# Fitting a nanobody to the small subunit of acetolactate synthase

A site made largely of beta strands poses an awkward chemical problem: a binder has to cover hydrophobic side chains while finding partners for the charged and polar groups that lie among them. The site here, on the small subunit of acetolactate synthase from Vibrionaceae, had just such a mixture. All structures and outcomes below were computed rather than measured, and real binding may differ.

Target sequence: MQRYILEIEANDRPVLLERVLRVIRHRGFIIKQVLATQNQASKVAAIEIIVESDRPISLLTNQIEKLWDITAVNVSTLHRA

Starting nanobody: QWQLVESGGGLVQAGGSLRLSCTASGFTISTSSMGWYRQTAGNEREWVAFISRRGGIAYADSVKGRFTISRDNAKNTVYLQMNSLKPEDTAVYYCAAYDHRSGEVYEYWGQGTPVTVSS

Modelled complex:
Amino acid sequence: MQRYILEIEANDRPVLLERVLRVIRHRGFIIKQVLATQNQASKVAAIEIIVESDRPISLLTNQIEKLWDITAVNVSTLHRA
Amino acid sequence: QWQLVESGGGLVQAGGSLRLSCTASGFTISTSSMGWYRQTAGNEREWVAFISRRGGIAYADSVKGRFTISRDNAKNTVYLQMNSLKPEDTAVYYCAAYDHRSGEVYEYWGQGTPVTVSS
């Protein structure tokens, strides 16, 4: 099982968060943590999600990047120290 | 070698204030997302506040309006200003860092600083 941090920026936080969580669940990734914030400078929603799976992370990122409200998606492998 | 050191905890009466500090060494907080968590005996660690590396800030509902997270990159330190403290805020407070390095993130934890709020 590998952990990832998804950093997502978007224009419409309430509807988008539900859709992002739905994609994650549908693709069989385990949600470990969800934090939603607003960037004060840009006023866009920033969503940080920690997920866990044996599946390729590209299955998630390819689907999330296609959501029309998304302005940025960044994925990183998470290592516990 | 990385390190996170929390300080500023102690005993305070209800209604009082404390400021917690978390100073990082061995990595730079300016490229990190930082969080405060707390834990009471017999319970799982609870998220309290978060400041992203991109400037986003979020709080748990139980502390909104009372707690403020901030960072000072020059001092490599993140703060938690805790006002209007309640007995239910009694916990060990932990600082966490998410250190971003070229597509990888390293999760670091401090040792914790105890906070006791007396009624």
């Amino acid at each position: 099982m590998q952990r990832y941090i998804l950093e997502i920026e978007a224009n419409d936080r309430p509807v988008l968060l539900e859709r992002v969580l739905r994609v994650i669940r549908h693709r069989g990734f385990i949600i470990k943590q969800v934090l939603a914030t607003q960037n004060q400078a840009s006023k866009v929603a920033a969503i940080e999600i920690i997920v866990e799976s044996d599946r390729p992370i590209s299955l998630l990122t390819n689907q999330i990047e296609k959501l029309w409200d998304i302005t940025a998606v960044n994925v990183s492998t998470l290592h516990r120290a | 070698q990385w390190q996170l050191v929390e300080s500023g905890g102690g005993l305070v009466q209800a209604g009082g204030s404390l400021r917690l500090s978390c100073t990082a060494s061995g990595f730079t907080i300016s490229t990190s997302s930082m969080g405060w968590y707390r834990q009471t005996a017999g319970n799982e660690r609870e998220w309290v506040a978060f400041i992203s590396r991109r400037g986003g800030i979020a709080y748990a509902d139980s502390v909104k309006g009372r707690f403020t997270i901030s960072r000072d990159n020059a001092k490599n330190t993140v703060y938690l200003q805790m006002n209007s403290l309640k007995p239910e805020d009694t916990a060990v407070y932990y600082c966490a860092a998410y250190d971003h390095r070229s597509g990888e993130v390293y999760e670091y934890w401090g040792q914790g600083t105890p906070v006791t709020v007396s009624s």

Residues are numbered sequentially along each chain, without an antibody numbering scheme. A script chose the replacements and made each variant from the best design so far. The starting nanobody could not be placed reliably on the target.

## 1. Positions 52, 102 and 104

Changing serine 52 to leucine in CDR2, with serine 102 to threonine and glutamate 104 to aspartate in CDR3, gave higher predicted affinity. A defined complex emerged, in which Leu52 lay against the target's Leu35 and Glu48, while Asp104 touched and hydrogen bonded to its His79. Thr102 made no consistent contact.

Leucine plausibly supplied nonpolar surface that serine lacked, and the shorter acid may have suited the distance to the histidine, but their contributions could not be separated. All three replacements were carried forward.

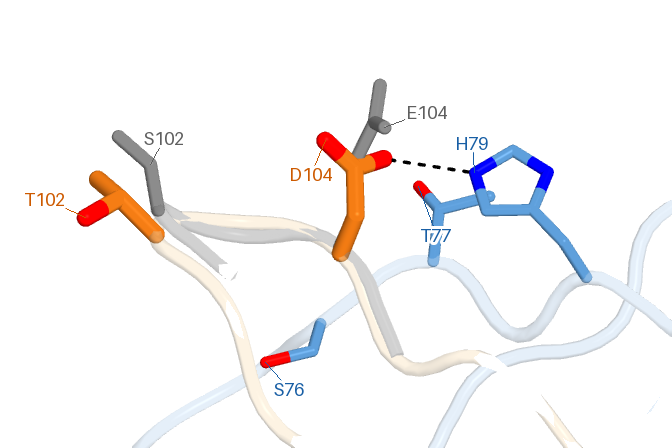
Glutamate 104 to aspartate and serine 102 to threonine, with old side chains gray, new ones orange, and target Ser76, Thr77 and His79 blue. Only one of the repeated predictions is pictured each time, with dashes for its possible hydrogen bonds; only those that persist from model to model count as bonds in the text.

## 2. Position 54

Arginine 54 to tyrosine, in CDR2, was expected to hurt. The arginine had formed a salt bridge with target Glu9, and the variant had no dependable binding orientation. A neutral ring cannot complement a carboxylate as arginine does, so the missing charge was a likely cause. Arg54 stayed.

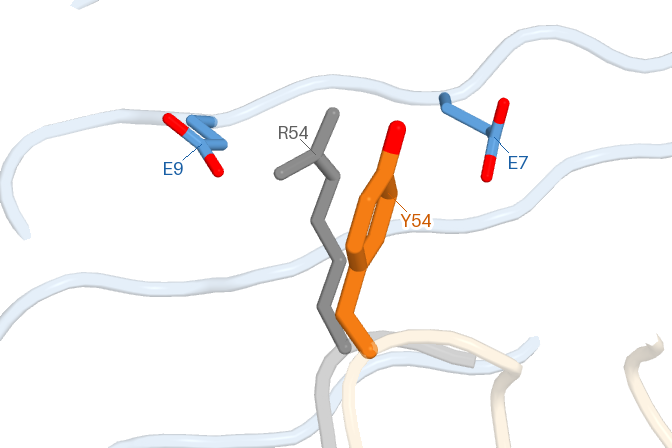
Arginine 54 to tyrosine, beside target Glu7 and Glu9.

## 3. Positions 52, 54 and 100

With leucine 52 to serine, arginine 54 to leucine and, in CDR3, histidine 100 to phenylalanine, predicted affinity was lower. Previously Leu52 had covered target Leu35 and Glu48, Arg54 had paired with Glu9, and His100 had rested on Glu7. Now the placement was uncertain. Losing the arginine again could have been enough, though no single replacement could be blamed, and the variant was dropped.

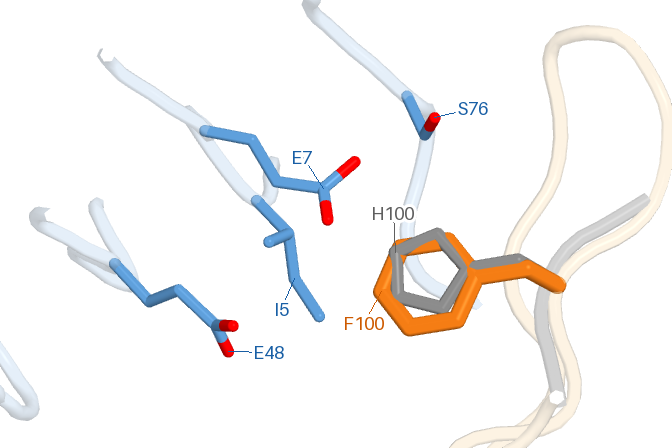
Histidine 100 to phenylalanine, among target Ile5, Glu7, Glu48 and Ser76.

## 4. Position 105

Valine 105 to tryptophan, in CDR3, lowered predicted affinity sharply. The valine side chain had nestled among target Ile5, Ser76 and Leu78, while its backbone hydrogen bonded to those of Thr77 and His79, much as neighboring strands pair in a sheet. Tryptophan gave no convincing complex and was rejected. A backbone held so close to the target probably left little room for an indole.

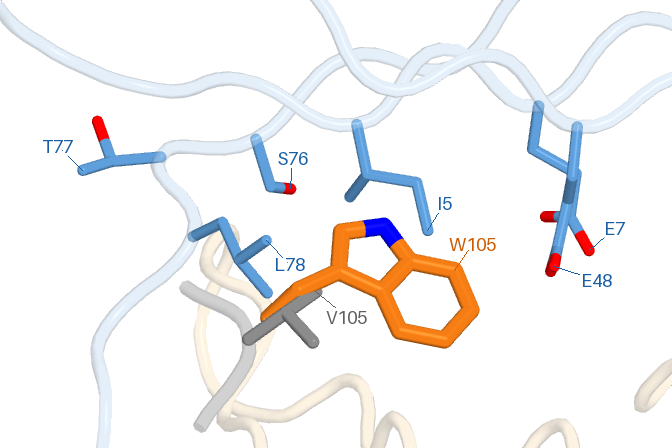
Valine 105 to tryptophan, with target residues including Ile5, Ser76, Thr77 and Leu78.

## 5. Positions 52, 102 and 107

Leucine 52 to serine, threonine 102 to serine and glutamate 107 to leucine were together expected to hurt. Glu107, in CDR3, had continued the backbone pairing to target His79 and Ala81 and leaned on Arg80, whereas Thr102 had no regular partner. The variant lacked a settled orientation and was discarded. Giving up Leu52's packing was one possible reason, but an effect at the other positions could not be excluded.

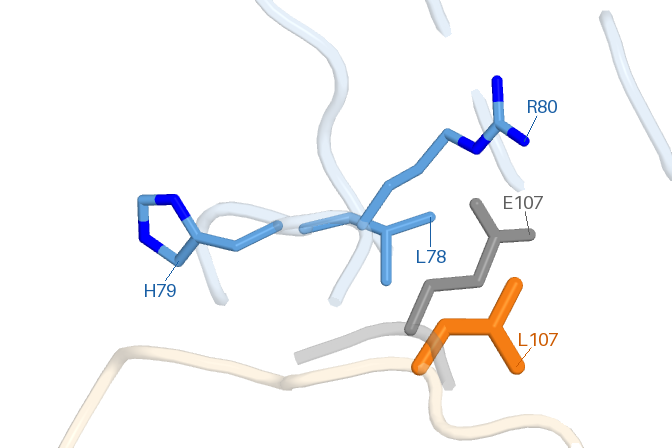
Glutamate 107 to leucine, near target Leu78, His79 and Arg80.

## 6. Positions 52, 100 and 104

This variant combined leucine 52 to glycine, histidine 100 to tryptophan and aspartate 104 to glutamate, and its predicted affinity was much lower. Glycine removed the side chain that had met target Leu35 and Glu48, tryptophan added bulk where histidine had met Glu7, and glutamate lengthened the acid that had bonded to His79. Any of these might have disturbed the fit, and there was no reliable complex to show which. None was kept.

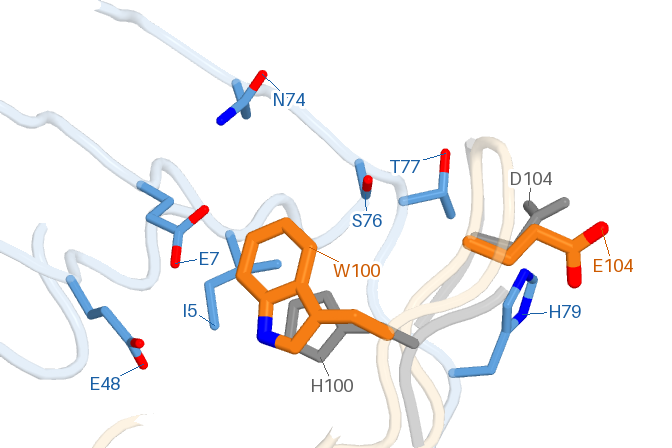
Histidine 100 to tryptophan and aspartate 104 to glutamate, with target residues including Ile5, Glu7, Ser76 and His79.

## 7. Positions 53, 98 and 105

Arginine 53 to tyrosine, tyrosine 98 to isoleucine and valine 105 to phenylalanine were expected to hurt badly as a set. In CDR2, Arg53 had made a salt bridge with target Glu7. In CDR3, Tyr98 had covered target Ile5, Ile50 and Leu78, sharing that hydrophobic patch with Val105. The nanobody could no longer be positioned with confidence, perhaps because a charge pair was removed and the packing reshaped at once. The best design so far stood.

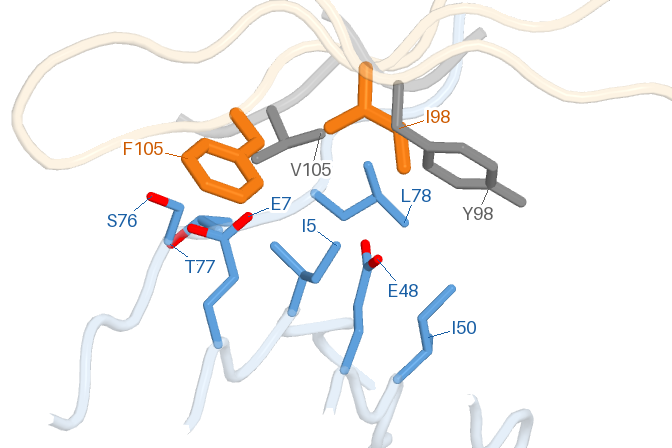
Valine 105 to phenylalanine and tyrosine 98 to isoleucine, with target residues including Ile5, Ile50, Ser76 and Leu78.

## 8. Position 100

On its own, histidine 100 to phenylalanine gave higher predicted affinity. Histidine had rested against target Glu7; phenylalanine kept that contact and also reached Ile5. A slightly larger, less polar ring seemed to extend the hydrophobic cluster that the binder's Tyr98 and Val105 formed around this isoleucine. The replacement was carried forward, and it suggested that the loss in variant 3 had arisen from the accompanying changes in CDR2.

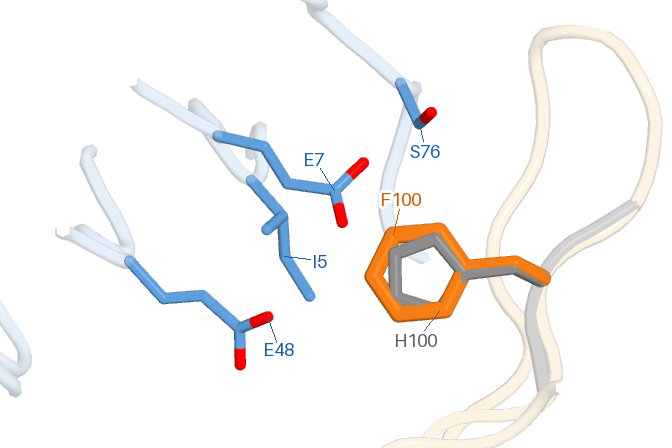
Histidine 100 to phenylalanine, shown with target Ile5, Glu7, Glu48 and Ser76.

## 9. Positions 33, 52 and 58

After serine 33 to asparagine in CDR1, plus leucine 52 to lysine and alanine 58 to threonine in CDR2, predicted affinity was far lower. Asn33 preserved serine's hydrogen bond to target Glu48. Lys52 still lay against that glutamate and added a hydrogen bond to the backbone of target Ala46. Thr58 pressed on target Thr37, where alanine had only grazed Ala36 and Thr37.

These local contacts did not explain the drop. Elsewhere, however, the binder's Arg54 lost its salt bridge to Glu9, and partly burying a lysine may have carried a desolvation cost. The variant was set aside.

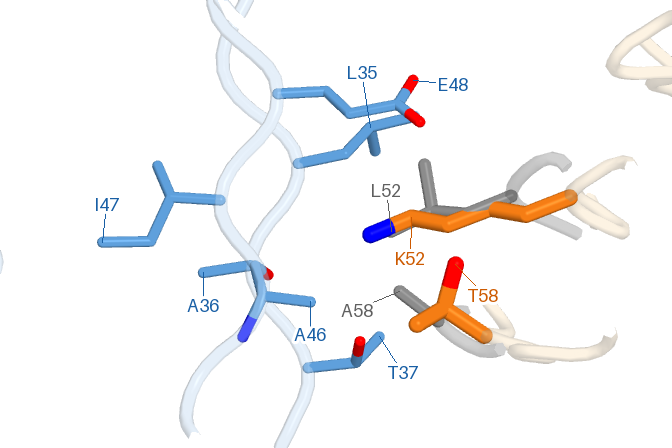
Leucine 52 to lysine and alanine 58 to threonine, with target residues including Leu35, Thr37, Ala46 and Glu48.

## 10. Position 105

Valine 105 to leucine was expected to hurt greatly. Valine's packing on target Ile5, Ser76 and Leu78 and its backbone pairing gave way to an uncertain placement. Leucine is also hydrophobic, but it is longer and branches farther from the backbone. The position therefore appeared sensitive to shape, and possibly to valine's preference for a strand conformation. Valine was retained.

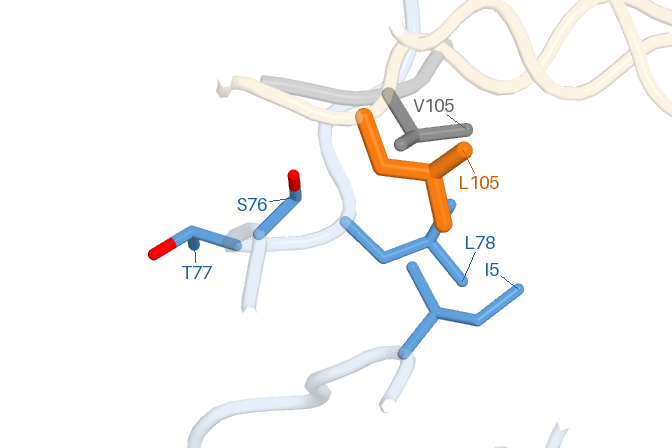
Valine 105 to leucine, beside target Ile5, Ser76, Thr77 and Leu78.

## 11. Position 105

Valine 105 to phenylalanine, this time alone, gave much lower predicted affinity. The new residue kept valine's packing partners and backbone hydrogen bonds, and also lay against target Arg3, Tyr4 and Thr77. But the nanobody shifted: its Tyr98 left target Leu78, and its Glu107 lost both the backbone bond to His79 and the packing on Arg80. Making room for the ring apparently cost more than the added contacts returned, and the replacement was not kept.

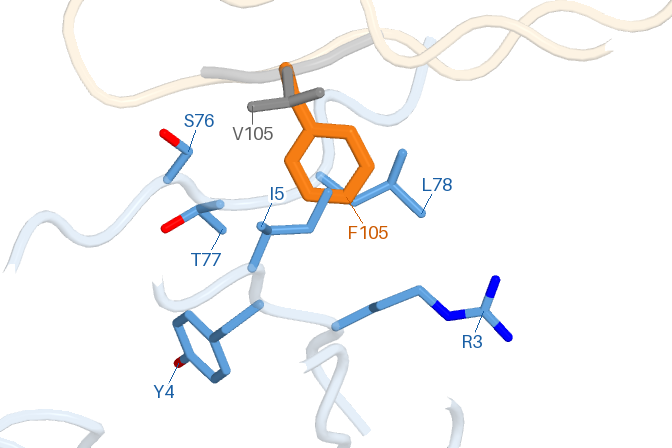
Valine 105 to phenylalanine, among target Arg3, Tyr4, Ile5, Ser76, Thr77 and Leu78.

## 12. Position 98

With tyrosine 98 to aspartate, predicted affinity fell steeply. The ring had spread across target Ile5, Ile50 and Leu78, and no trustworthy complex was obtained without it. A short carboxylate would cover little of that patch and find nothing there to replace its bound water, which probably accounted for the loss. Tyr98 remained.

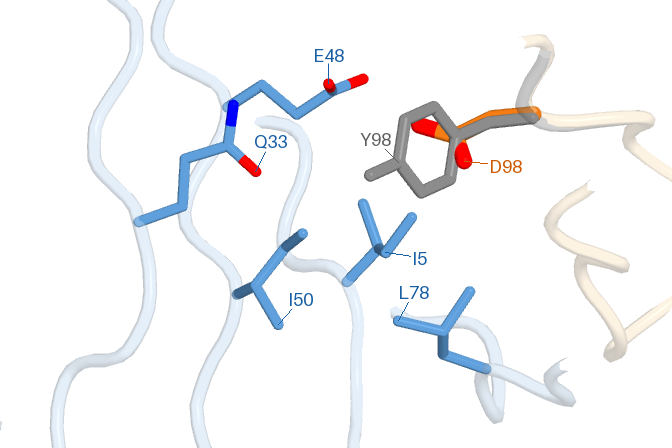
Tyrosine 98 to aspartate, with target Ile5, Gln33, Glu48, Ile50 and Leu78.

## 13. Position 105

Valine 105 to asparagine was expected to hurt severely and was rejected. The binding orientation again became indeterminate. Asparagine is close to valine in size, so bulk alone seemed unlikely to explain this position's sensitivity. Its polar amide would be a poor neighbor for target Ile5 and Leu78, and like tryptophan, leucine and phenylalanine it lacks valine's beta branch.

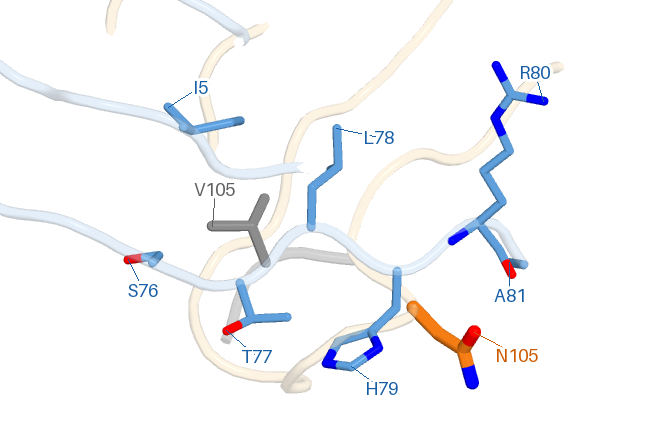
Valine 105 to asparagine, overlaid on the earlier design's pose, with target Ile5 and Ser76 through Ala81.

## 14. Position 107

Changing glutamate 107 to lysine made predicted affinity far lower. In the best design so far, Glu107 both touched target Arg80 and formed a salt bridge with it, alongside its backbone bonds to His79 and Ala81. The lysine variant could not be placed securely, plausibly because attraction to the arginine had turned into repulsion. Glutamate stayed.

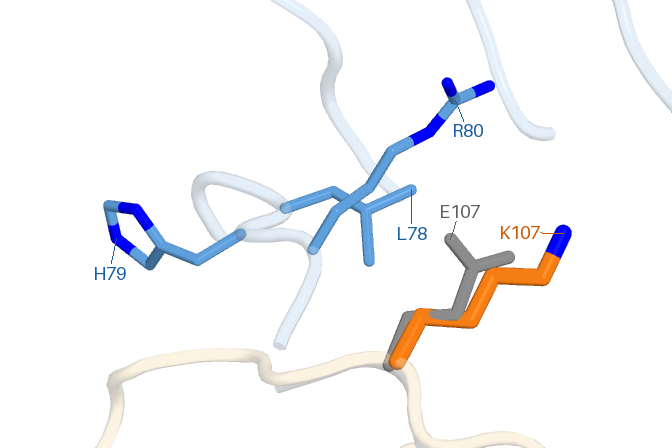
Glutamate 107 to lysine, overlaid on the earlier design's pose, near target Leu78, His79 and Arg80.

## 15. Position 58

Alanine 58 to valine gave much higher predicted affinity. Where alanine had only brushed target Ala36 and Thr37, valine sat against both and against Leu35. Other contacts formed as well: the binder's framework residues Tyr37 and Trp47 met target Gln33, and its Leu52 regained contact with Leu35.

The added methyl groups seemed to fill a gap and let this side of the nanobody settle onto the strand. The similarly shaped threonine had been tried only alongside other replacements, so the two could not be compared directly. Val58 was carried forward.

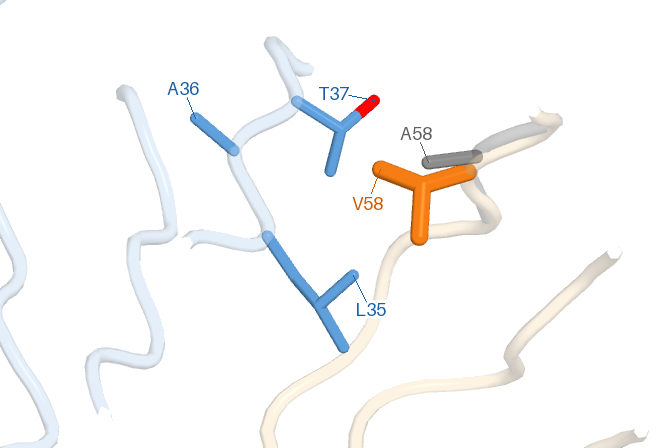
Alanine 58 to valine, beside target Leu35, Ala36 and Thr37.

## 16. Position 34

Methionine 34 to valine, in CDR1, left predicted affinity essentially unchanged. Neither residue made a persistent contact with the target, consistent with a position that usually points into the nanobody's own core. Methionine was retained.

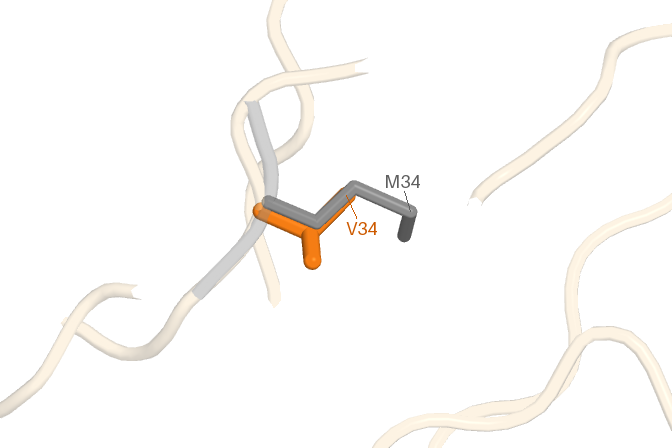
Methionine 34 to valine, with no target residue near enough to be drawn.

## 17. Position 107

Glutamate 107 to isoleucine was expected to make little difference. The salt bridge to target Arg80 disappeared, but isoleucine still lay against that arginine, reached Leu78, and preserved the backbone bonds to His79 and Ala81. Nonpolar packing may have compensated for the charge pair, which suggested that lysine's problem had been its positive charge more than the missing acid. The best design so far kept Glu107.

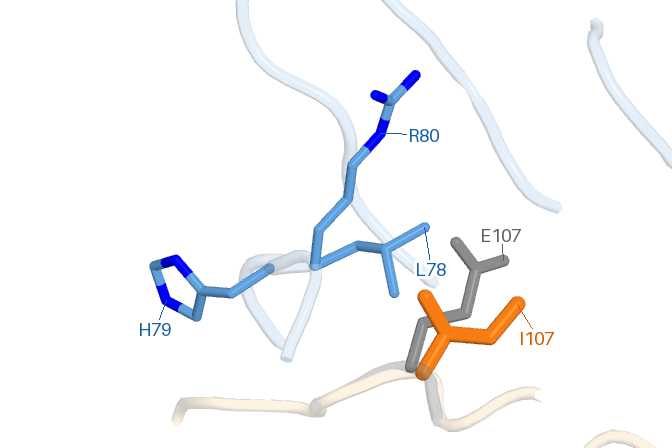
Glutamate 107 to isoleucine, next to target Leu78, His79 and Arg80.

## The resulting design and what the target favors

Variant 15 was the best overall, with a confidently modelled interface and far higher predicted affinity than the start. It carried serine 52 to leucine, alanine 58 to valine, histidine 100 to phenylalanine, serine 102 to threonine and glutamate 104 to aspartate.

Final nanobody: QWQLVESGGGLVQAGGSLRLSCTASGFTISTSSMGWYRQTAGNEREWVAFILRRGGIVYADSVKGRFTISRDNAKNTVYLQMNSLKPEDTAVYYCAAYDFRTGDVYEYWGQGTPVTVSS

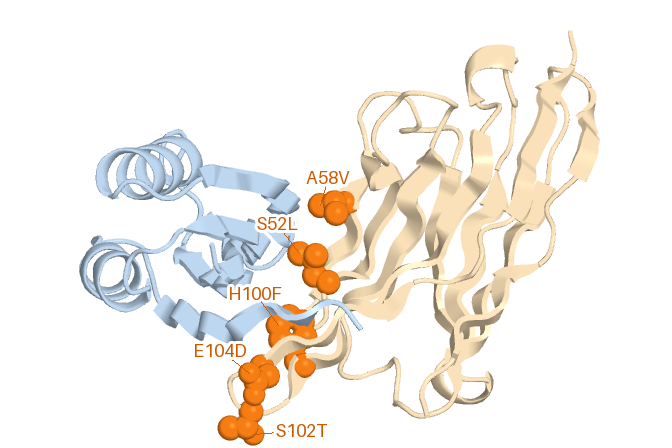
The whole final complex, with the target pale blue, the binder pale orange, and side chains that differ from the start as orange spheres.

The predictions favored a CDR3 running alongside the target's last strand, with the backbones of binder Gly103, Val105 and Glu107 pairing with target Thr77, His79 and Ala81. Beside that seam, they favored compact, beta-branched valine at 105 and aromatic rings at 98 and 100, gathered around target Ile5. Binder position 107 accepted glutamate or isoleucine. Asp104 hydrogen bonded to target His79, although its benefit was never isolated.

In CDR2, the favored design put aliphatic side chains at 52 and 58 around target Leu35, with the clearest evidence for Val58. It met the target's acids with complementary groups: binder Ser33 hydrogen bonded to Glu48, and in the final complex binder Arg53 and Arg54 both formed salt bridges with Glu7, the latter still touching Glu9.

The predictions argued against larger or polar residues at binder position 105, aspartate at 98, lysine at 107 and giving up Arg54. They favored added nonpolar surface where there seemed to be room for it, as at 58 and 100, provided the backbone pairing was left undisturbed.